# Shaping a minibinder for RNA pyrophosphohydrolase

Our target is RNA pyrophosphohydrolase: MLDREGFRPNVGIILLNQRSEVFWGKRIRTHSWQFPQGGIKHGESPEQAMFRELHEEVGLFPDHVRIIARTRDWLRYEVPDHFIRRDARGHYKGQKQIWFLLQLTGRDSDMNLRATDHPEFDAWRWHDYWVPLEVVIEFKRNVYQMALTELARYVPRPNHHNRYLRSGMRAHRRDEGSEHNDHLDPTGPHDAGASVSEPKQAE

We start from this 77-residue minibinder: GIQDLSQEEIEFVLEQIADLIEIAEEGFRRIKEKSGKPSGAAERQFKSILDAVDDPDQDLLDVRDDAIELAYILEQQ

Here is the predicted structure of the unmutated complex.
């Protein structure tokens, strides 16, 4: 449903692991990566929509996460006018979104990108909190900036608050050869998300 | 997400998707004339959109969003 100004109501999800890294998903059938998101259905609260989308896109249930915070108000983005016909039947402008910051309390293995017959993602990874802002498609970038900025004050300080001191080396955890669960840092190309059933080929 | 739409709303969204498909086709033509090589990812996304528009289980609003993204990508090439 559109609001009076032509915006489709939507939710977005910033899901953190124990290191305060964010879930970043590769959309099936495209090369785009994004946060989980989806439209709010008639009669749903934003929280209800958020839990439905979390399950549909990531395969997680409410007992796998804890809600840390949400954005206070709608964040809007518009679609270029020349892409979209508008007339008396409707004048779609774009989306308005409420964003939720979640902490994973379950395990990476609880994720299931195939929880439904209509998957949204075919791969996923953990990424540094701010990096999605650099790589998201341009017309979503302002909303991502507003959401990430508003929610940043609620992100638990990771055990690695001294990110500036870690350029070059990780020192205090297990070695980097641990195949599936790297909870250390991200200065390098590490990461192998938990997409165990489908080998990734995108990168 | 799937949304409930009236029949009139469904028809309008389908018209918007058809417009976006035409914009994408023009974008592919323009790229082909200029450089001769559209990206394989853009071609796969286009085929996916065509398949999804005929799938009754797909949310047409999500298909429209995908088509908007493709139009954006092609304009930047």
């Amino acid at each position: 449903m559109l609001d009076r100004e032509g915006f489709r109501p939507n939710v977005g999800i910033i899901l953190l692991n124990q290191r305060s890294e964010v879930f970043w998903g590769k959309r099936i059938r495209t090369h785009s990566w994004q946060f989980p998101q989806g439209g709010i259905k008639h009669g749903e609260s934003p929280e209800q929509a958020m839990f439905r989308e979390l399950h549909e896109e990531v395969g997680l249930f409410p007992d796998h996460v804890r809600i840390i915070a949400r954005t206070r108000d709608w964040l809007r983005y518009e679609v270029p006018d020349h892409f979209i016909r508008r007339d008396a039947r409707g004048h779609y402008k774009g989306q308005k979104q409420i964003w939720f910051l979640l902490q994973l309390t379950g395990r990476d293995s609880d994720m299931n990108l195939r929880a439904t017959d209509h998957p949204e993602f075919d791969a996923w990874r953990w990424h540094d909190y701010w990096v999605p802002l650099e790589v998201v498609i341009e017309f979503k970038r302002n909303v991502y900036q507003m959401a990430l900025t508003e929610l940043a004050r609620y992100v638990p300080r990771p055990n690695h608050h001294n990110r500036y001191l870690r350029s070059g080396m990780r020192a205090h955890r297990r070695d980097e050869g641990s195949e599936h669960n790297d909870h250390l840092d991200p200065t390098g190309p590490h990461d192998a998300g938990a997409s165990v059933s489908e080998p990734k080929q995108a990168e | 997400g799937i949304q409930d739409l009236s029949q009139e709303e469904i028809e309008f969204v389908l018209e918007q998707i058809a417009d976006l498909i035409e914009i994408a086709e023009e974008g592919f033509r323009r790229i082909k004339e200029k450089s001769g090589k559209p990206s394989g990812a853009a071609e796969r996304q286009f085929k996916s959109i065509l398949d999804a528009v005929d799938d009754p289980d797909q949310d047409l609003l999500d298909v429209r969003d995908d088509a908007i993204e493709l139009a954006y990508i092609l304009e930047q090439q």

Let's look at the site. The binder's first helix lies along a target stretch that includes F83, R85 and R89, and its second helix meets target R29, T30 and H31. Its third helix offers acidic side chains to target R8, R27 and K140, and nonpolar ones to target V79, F83 and F139.

All the structures and binding effects here are computed, not measured. Each trial changes the best design so far, which we'll call the template.

## Helix 1 and the target's F83 region

In trial 1, predicted binding with Q16→S/D19→R improves. Binder position 16 trades contact with target R85 for I84. Binder position 19 gives up its salt bridge to target R85 and hydrogen-bonds to the backbone of H82, although this brings two positive charges close together. The new contacts may outweigh that cost, but we can't divide the credit. Both changes enter the template.

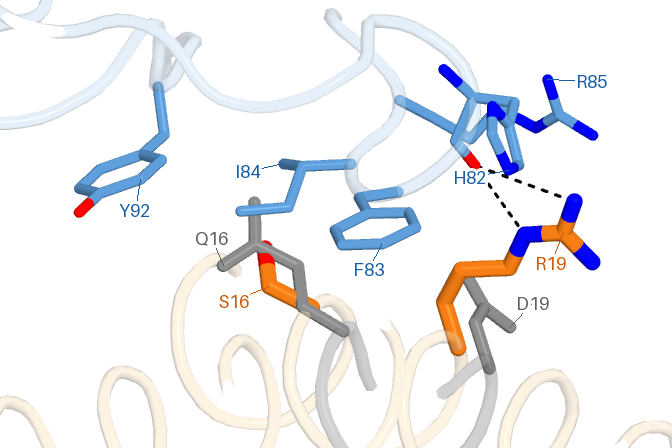
D19→R and Q16→S near target H82, I84 and R85, with old side chains in gray, new ones in orange and target residues in blue. Throughout, dashed lines are the polar contacts of just the one model drawn; only those that persist from model to model count as bonds in the text.

## Helix 3 beside target R8 and Y92

Upon R64→L/D65→E, in trial 2, the complex is predicted to form far more readily. Binder L64 stays against target Y92, though it loses I84. Binder E65 keeps the aspartate's salt bridge to target R8 and hydrogen bonds to Y92 and Q95, and now also nestles against those residues. Its extra methylene plausibly gives a closer fit, while leucine removes a positive charge facing an arginine-rich site. We carry both forward.

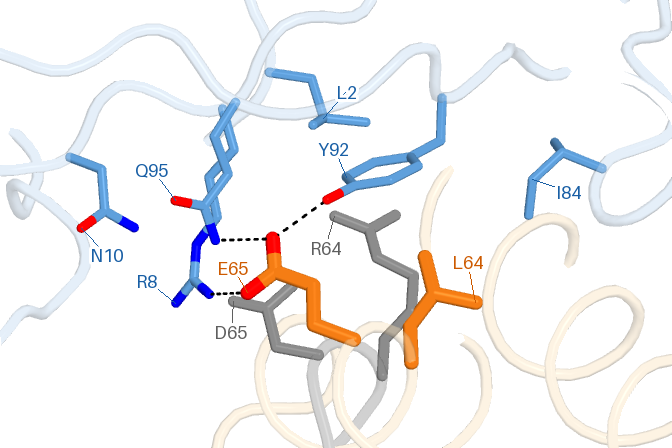
D65→E and R64→L beside target R8, Y92 and Q95.

## Helix 1 along the target's R85–H91 loop

Against the template, the F12→L/L20→G variant of trial 3 loses heavily on predicted affinity. The binder's F12 ring spreads across target R85, R86, D87, R89, G90 and H91, whereas leucine retains only H91. Glycine at binder position 20 gives up target F83 and may also weaken the helix. Lost surface is a likely cost at either position, and we keep the template.

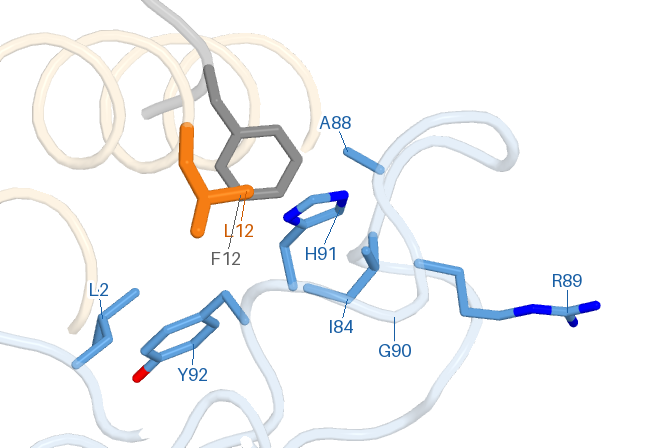
F12→L beside target R89, G90 and H91.

Trial 4 modifies the binder through E8→K/D59→Y, and its predicted affinity falls sharply. Binder E8 rests against target R89, but lysine finds no lasting partner, perhaps because like charges repel. Binder Y59 replaces a salt bridge to target R8 with simple contact, and hydrogen-bonds to the backbone of M1. The binder's F12 and E15 also lose target R89, so a loosened hold on that loop may be the trouble. Neither change stays.

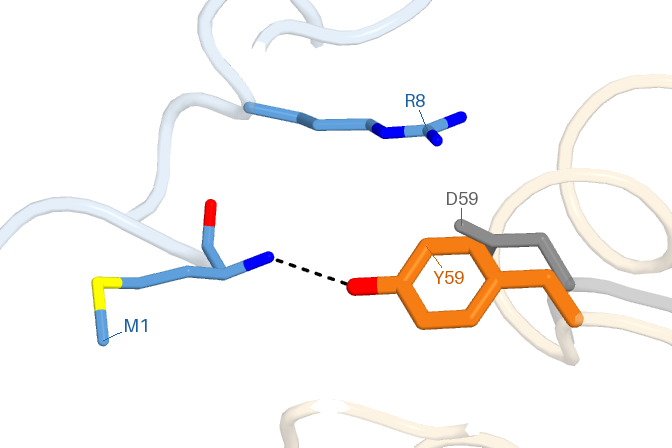
D59→Y near target M1 and R8.

Introducing R19→D/Q58→M in trial 5 is expected to leave binding about the same. Binder D19 recovers its salt bridge to target R85, while M58 loses the glutamine's hydrogen bond to target R29. These effects may cancel, or both may be small, so we have no clear case for either charge at position 19. The template stands.

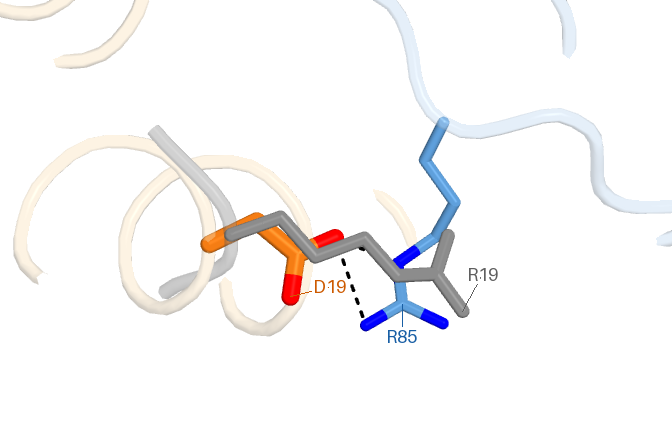
R19→D beside target R85.

## Around target R8 and R27

With L5→A/L61→A introduced in trial 6, predicted affinity drops steeply. Binder L5 only grazes the target's N-terminus to begin with. Binder L61, though, sits against target M1, L2 and R8, and alanine leaves just a faint contact with R8. That makes position 61 the likelier cause, although the pair doesn't isolate it. We keep both leucines.

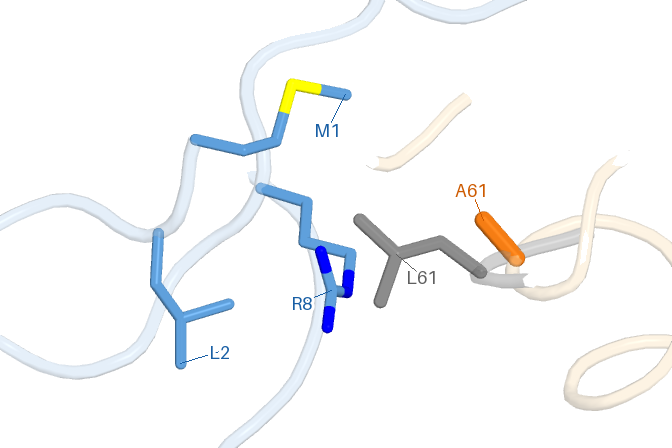
L61→A near target M1, L2 and R8.

In trial 7, predicted binding with D62→N/E69→K worsens greatly. In the template, binder D62 forms a salt bridge with target R8. Binder E69 forms one with target R27, hydrogen-bonds to S32, and touches I137 and F139. The variant can't be placed reliably, so we have no new contacts to read. Neutralizing one acid and reversing another plausibly suits this basic surface poorly, and we discard the pair.

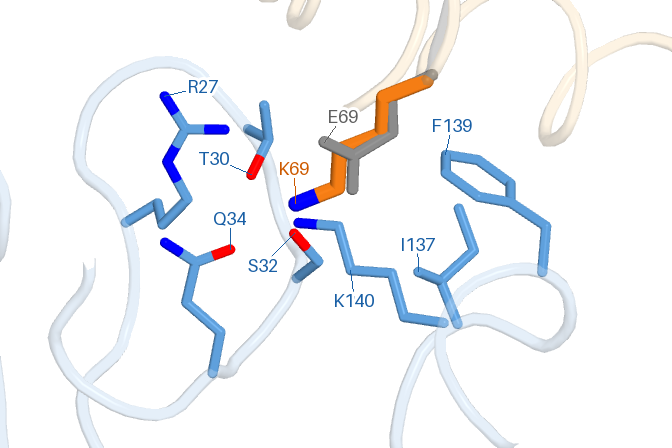
E69→K near target R27, S32 and K140, with the variant laid onto the earlier design's pose.

Upon E65→D/E69→L, in trial 8, the modelled complex forms far less readily. Binder D65 keeps its polar bonds to target R8, Y92 and Q95 but loses the close fit around them. Binder L69 still touches target R27, yet it can form neither the salt bridge nor the hydrogen bond to S32. Either loss could matter, and the template keeps both glutamates.

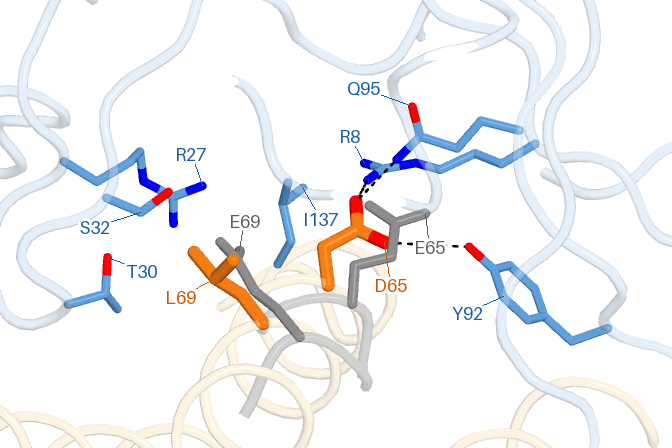
E65→D and E69→L among target R8, R27, S32, Y92 and Q95.

## Helix 3 across the aromatic patch and its basic rim

Against the template, trial 9's D62→Q/I68→W variant loses by a wide margin on predicted affinity. Binder Q62 only brushes target R8 and R27, with the salt bridge gone. Binder W68 holds target V79, F83 and F139, and exchanges Y92 for Y77 and P80. Meanwhile, binder Y72 loses target P80, which could mean crowding. The missing charge and the added bulk are both suspects, and neither change stays.

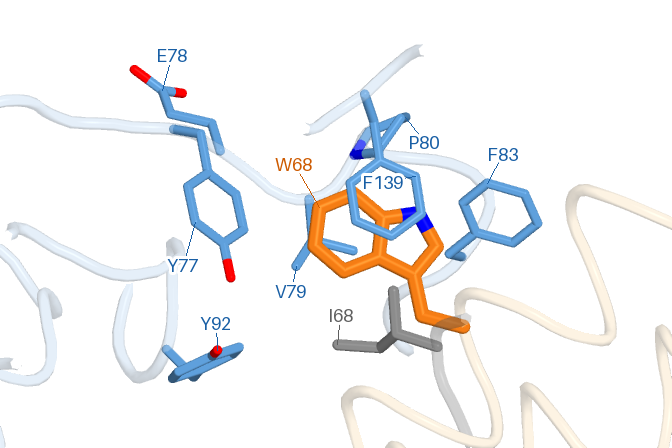
I68→W among target Y77, V79, P80, F83 and F139.

Trial 10 alters the binder through L64→M/Y72→R, and its computed affinity falls a long way. Binder M64 touches target Y92 just as leucine does. The binder's Y72, however, covers target P80, F83, I137, E138 and F139, while arginine retains F83 and makes a salt bridge to E138. That charge pair probably can't repay the loss of a broad aromatic surface. We stay with the template.

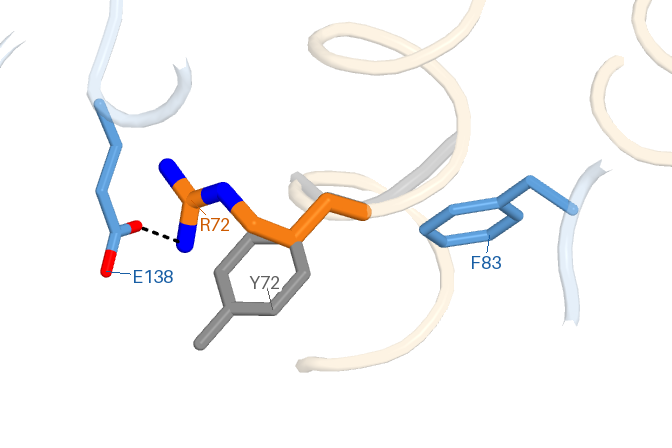
Y72→R near target F83 and E138, with the old binder laid onto the new pose.

Introducing D4→N/E69→H in trial 11 should, by prediction, leave binding essentially intact. Binder N4 keeps target M1 and H42. Binder H69 loses the salt bridge to target R27, but still touches R27 and I137 and hydrogen-bonds to S32. So a negative charge at 69 appears dispensable here, and histidine may preserve a polar fit that leucine cannot. A tie leaves the template unchanged.

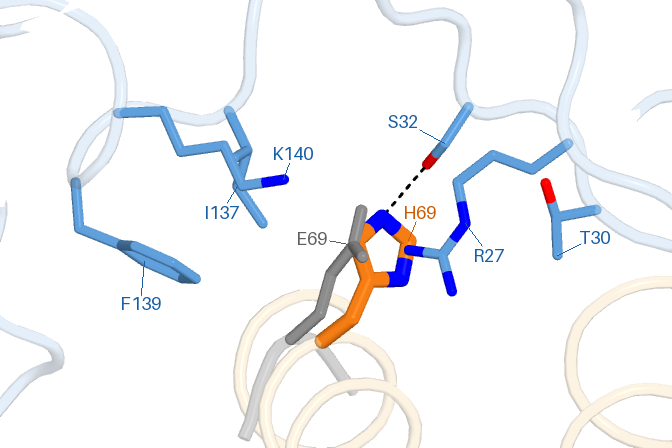
E69→H near target R27, S32 and I137.

With D59→Q/E65→D introduced in trial 12, predicted affinity falls markedly. Binder Q59 gives up the salt bridge to target R8 and finds no regular partner. Binder D65 again keeps its polar bonds while losing the snug contact with target R8, Y92 and Q95. The shortening at 65 is shared with trial 8, which makes it a suspect, though not a proven cause. We set both changes aside.

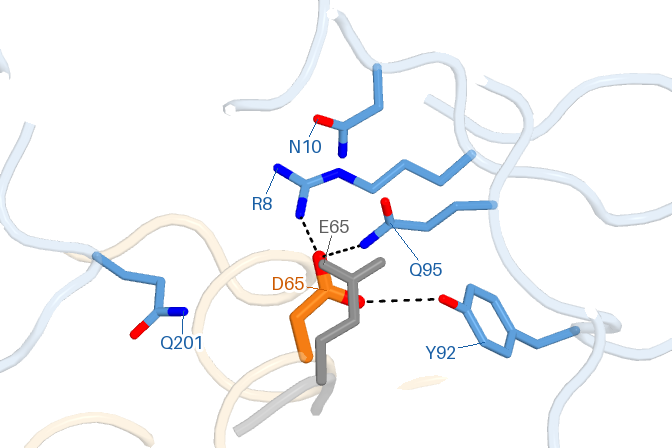
E65→D beside target R8, Y92 and Q95.

In trial 13, predicted binding with D4→E/I68→F roughly holds. Binder E4 keeps target M1 and loses H42. Binder F68 stays against target V79, F83 and F139, swapping Y92 for P80. This nonpolar patch seems to accept a ring. Binder Y72 loses target P80 here too, so that loss alone is unlikely to explain trial 9. We keep the template.

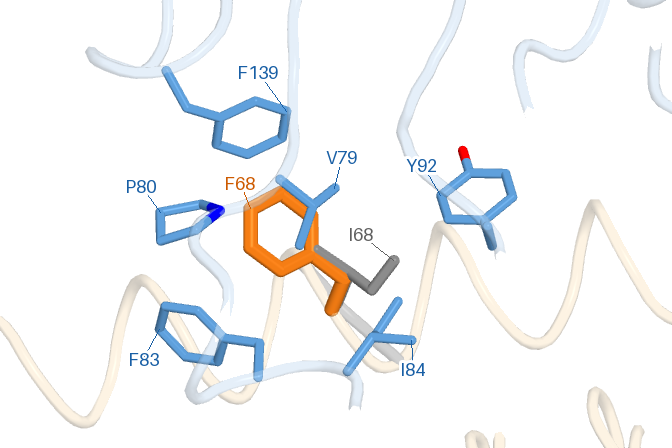
I68→F among target V79, P80, F83 and F139.

## The start of helix 3 and the loop before it

Upon E9→Q/L61→Y, in trial 14, the complex is predicted to form about as readily. Binder position 9 only skims target R89 with either side chain. Binder Y61 keeps target L2 and R8 and exchanges M1 for Y92. Set beside the alanine variant, this suggests that position 61 needs some bulk but allows different shapes. Neither change is adopted.

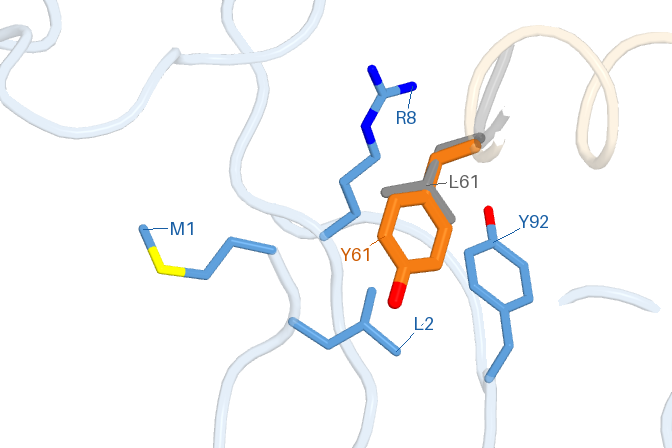
L61→Y near target L2, R8 and Y92.

Against the template, trial 15's I2→P/E65→D variant loses on predicted affinity. Binder position 2 has no consistent target contact before or after. Binder D65 once more keeps the polar bonds and loses the close fit against target R8, Y92 and Q95. This is our cleanest hint that the longer acid matters, although proline could have an effect of its own. The template stands.

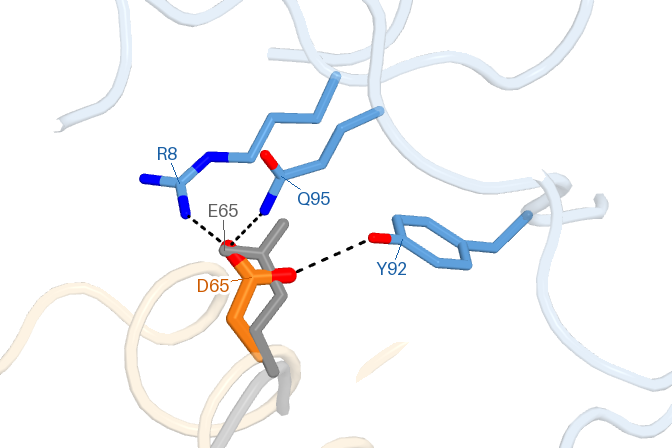
E65→D near target R8, Y92 and Q95.

Trial 16 modifies the binder through D57→S/D59→Q, and its predicted affinity rises. Binder D57 has no stable partner, and serine just reaches target H118. Binder Q59 trades its salt bridge to target R8 for a glancing contact, while neighboring Q58 gains a hydrogen bond to target H118. The loop may settle better with less negative charge, though the contacts explain this only partly. Evidently the bridge from 59 is expendable, which points further toward E65→D in trial 12. Both changes enter the template.

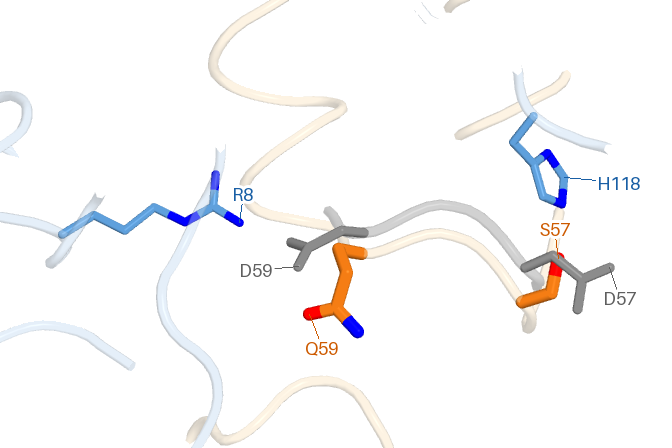
D57→S and D59→Q near target R8 and H118.

Introducing L64→M/E65→K in trial 17 is expected to lower binding substantially. The binder adopts a different pose, in which its M64 touches target V79 as well as Y92. Binder K65 abandons target R8, Y92 and Q95 for R85, D87 and A88, forming a salt bridge with D87. Repulsion from target R8 plausibly drives the move, though methionine's share is unknown. Neither change is kept.

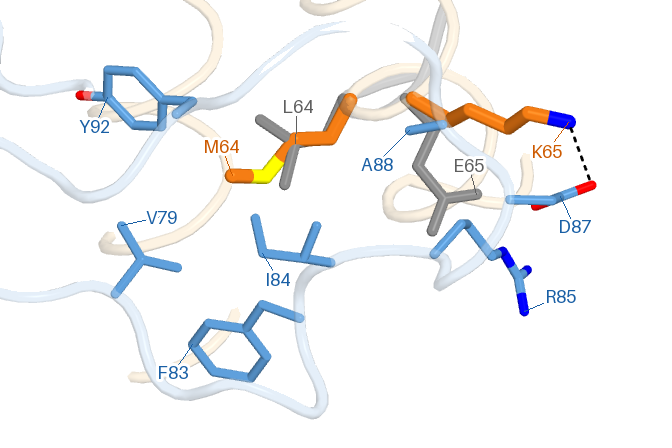
E65→K and L64→M near target R85, D87, A88 and Y92, with the old binder laid onto the new pose.

## What this target asks of a binder

The best design carries Q16→S/D19→R/D57→S/D59→Q/R64→L/D65→E. It has a confidently modelled interface and is predicted to bind far better than the starting design.

Here is its sequence: GIQDLSQEEIEFVLESIARLIEIAEEGFRRIKEKSGKPSGAAERQFKSILDAVDDPSQQLLDVLEDAIELAYILEQQ

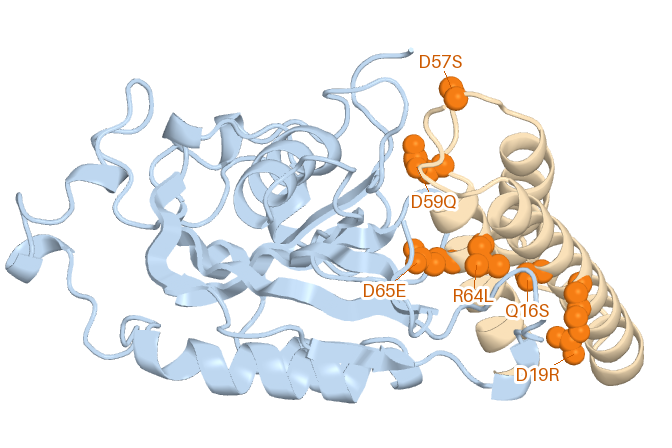
The whole final complex, with the target in pale blue, the binder in pale orange and side chains that differ from the start as orange spheres.

Because the changes come in pairs, our advice for each position is an inference. The predictions favor glutamate at binder position 65, long enough to fit against target R8, Y92 and Q95 while bonding to them, with leucine beside it at 64. They favor keeping D62 paired with target R8, and a polar residue at 69, glutamate or histidine, that reaches target R27 and S32. In the binder's loop, they prefer the neutral pair S57 and Q59 to two aspartates.

They also favor broad nonpolar contact: binder F12 across the target's R86–H91 stretch, L20 against target F83, and leucine or tyrosine at 61 against target L2 and R8. On the target's F83 and F139 patch, they support isoleucine or phenylalanine at binder position 68 and tyrosine at 72.

What should we avoid? The predictions disfavor variants that shrink those nonpolar side chains, shorten E65, neutralize D62, or put lysine at binder positions 8, 65 or 69, facing the target's arginines. They also caution against trading an aromatic surface for a salt bridge, since the favored designs combine charge pairing with a close fit.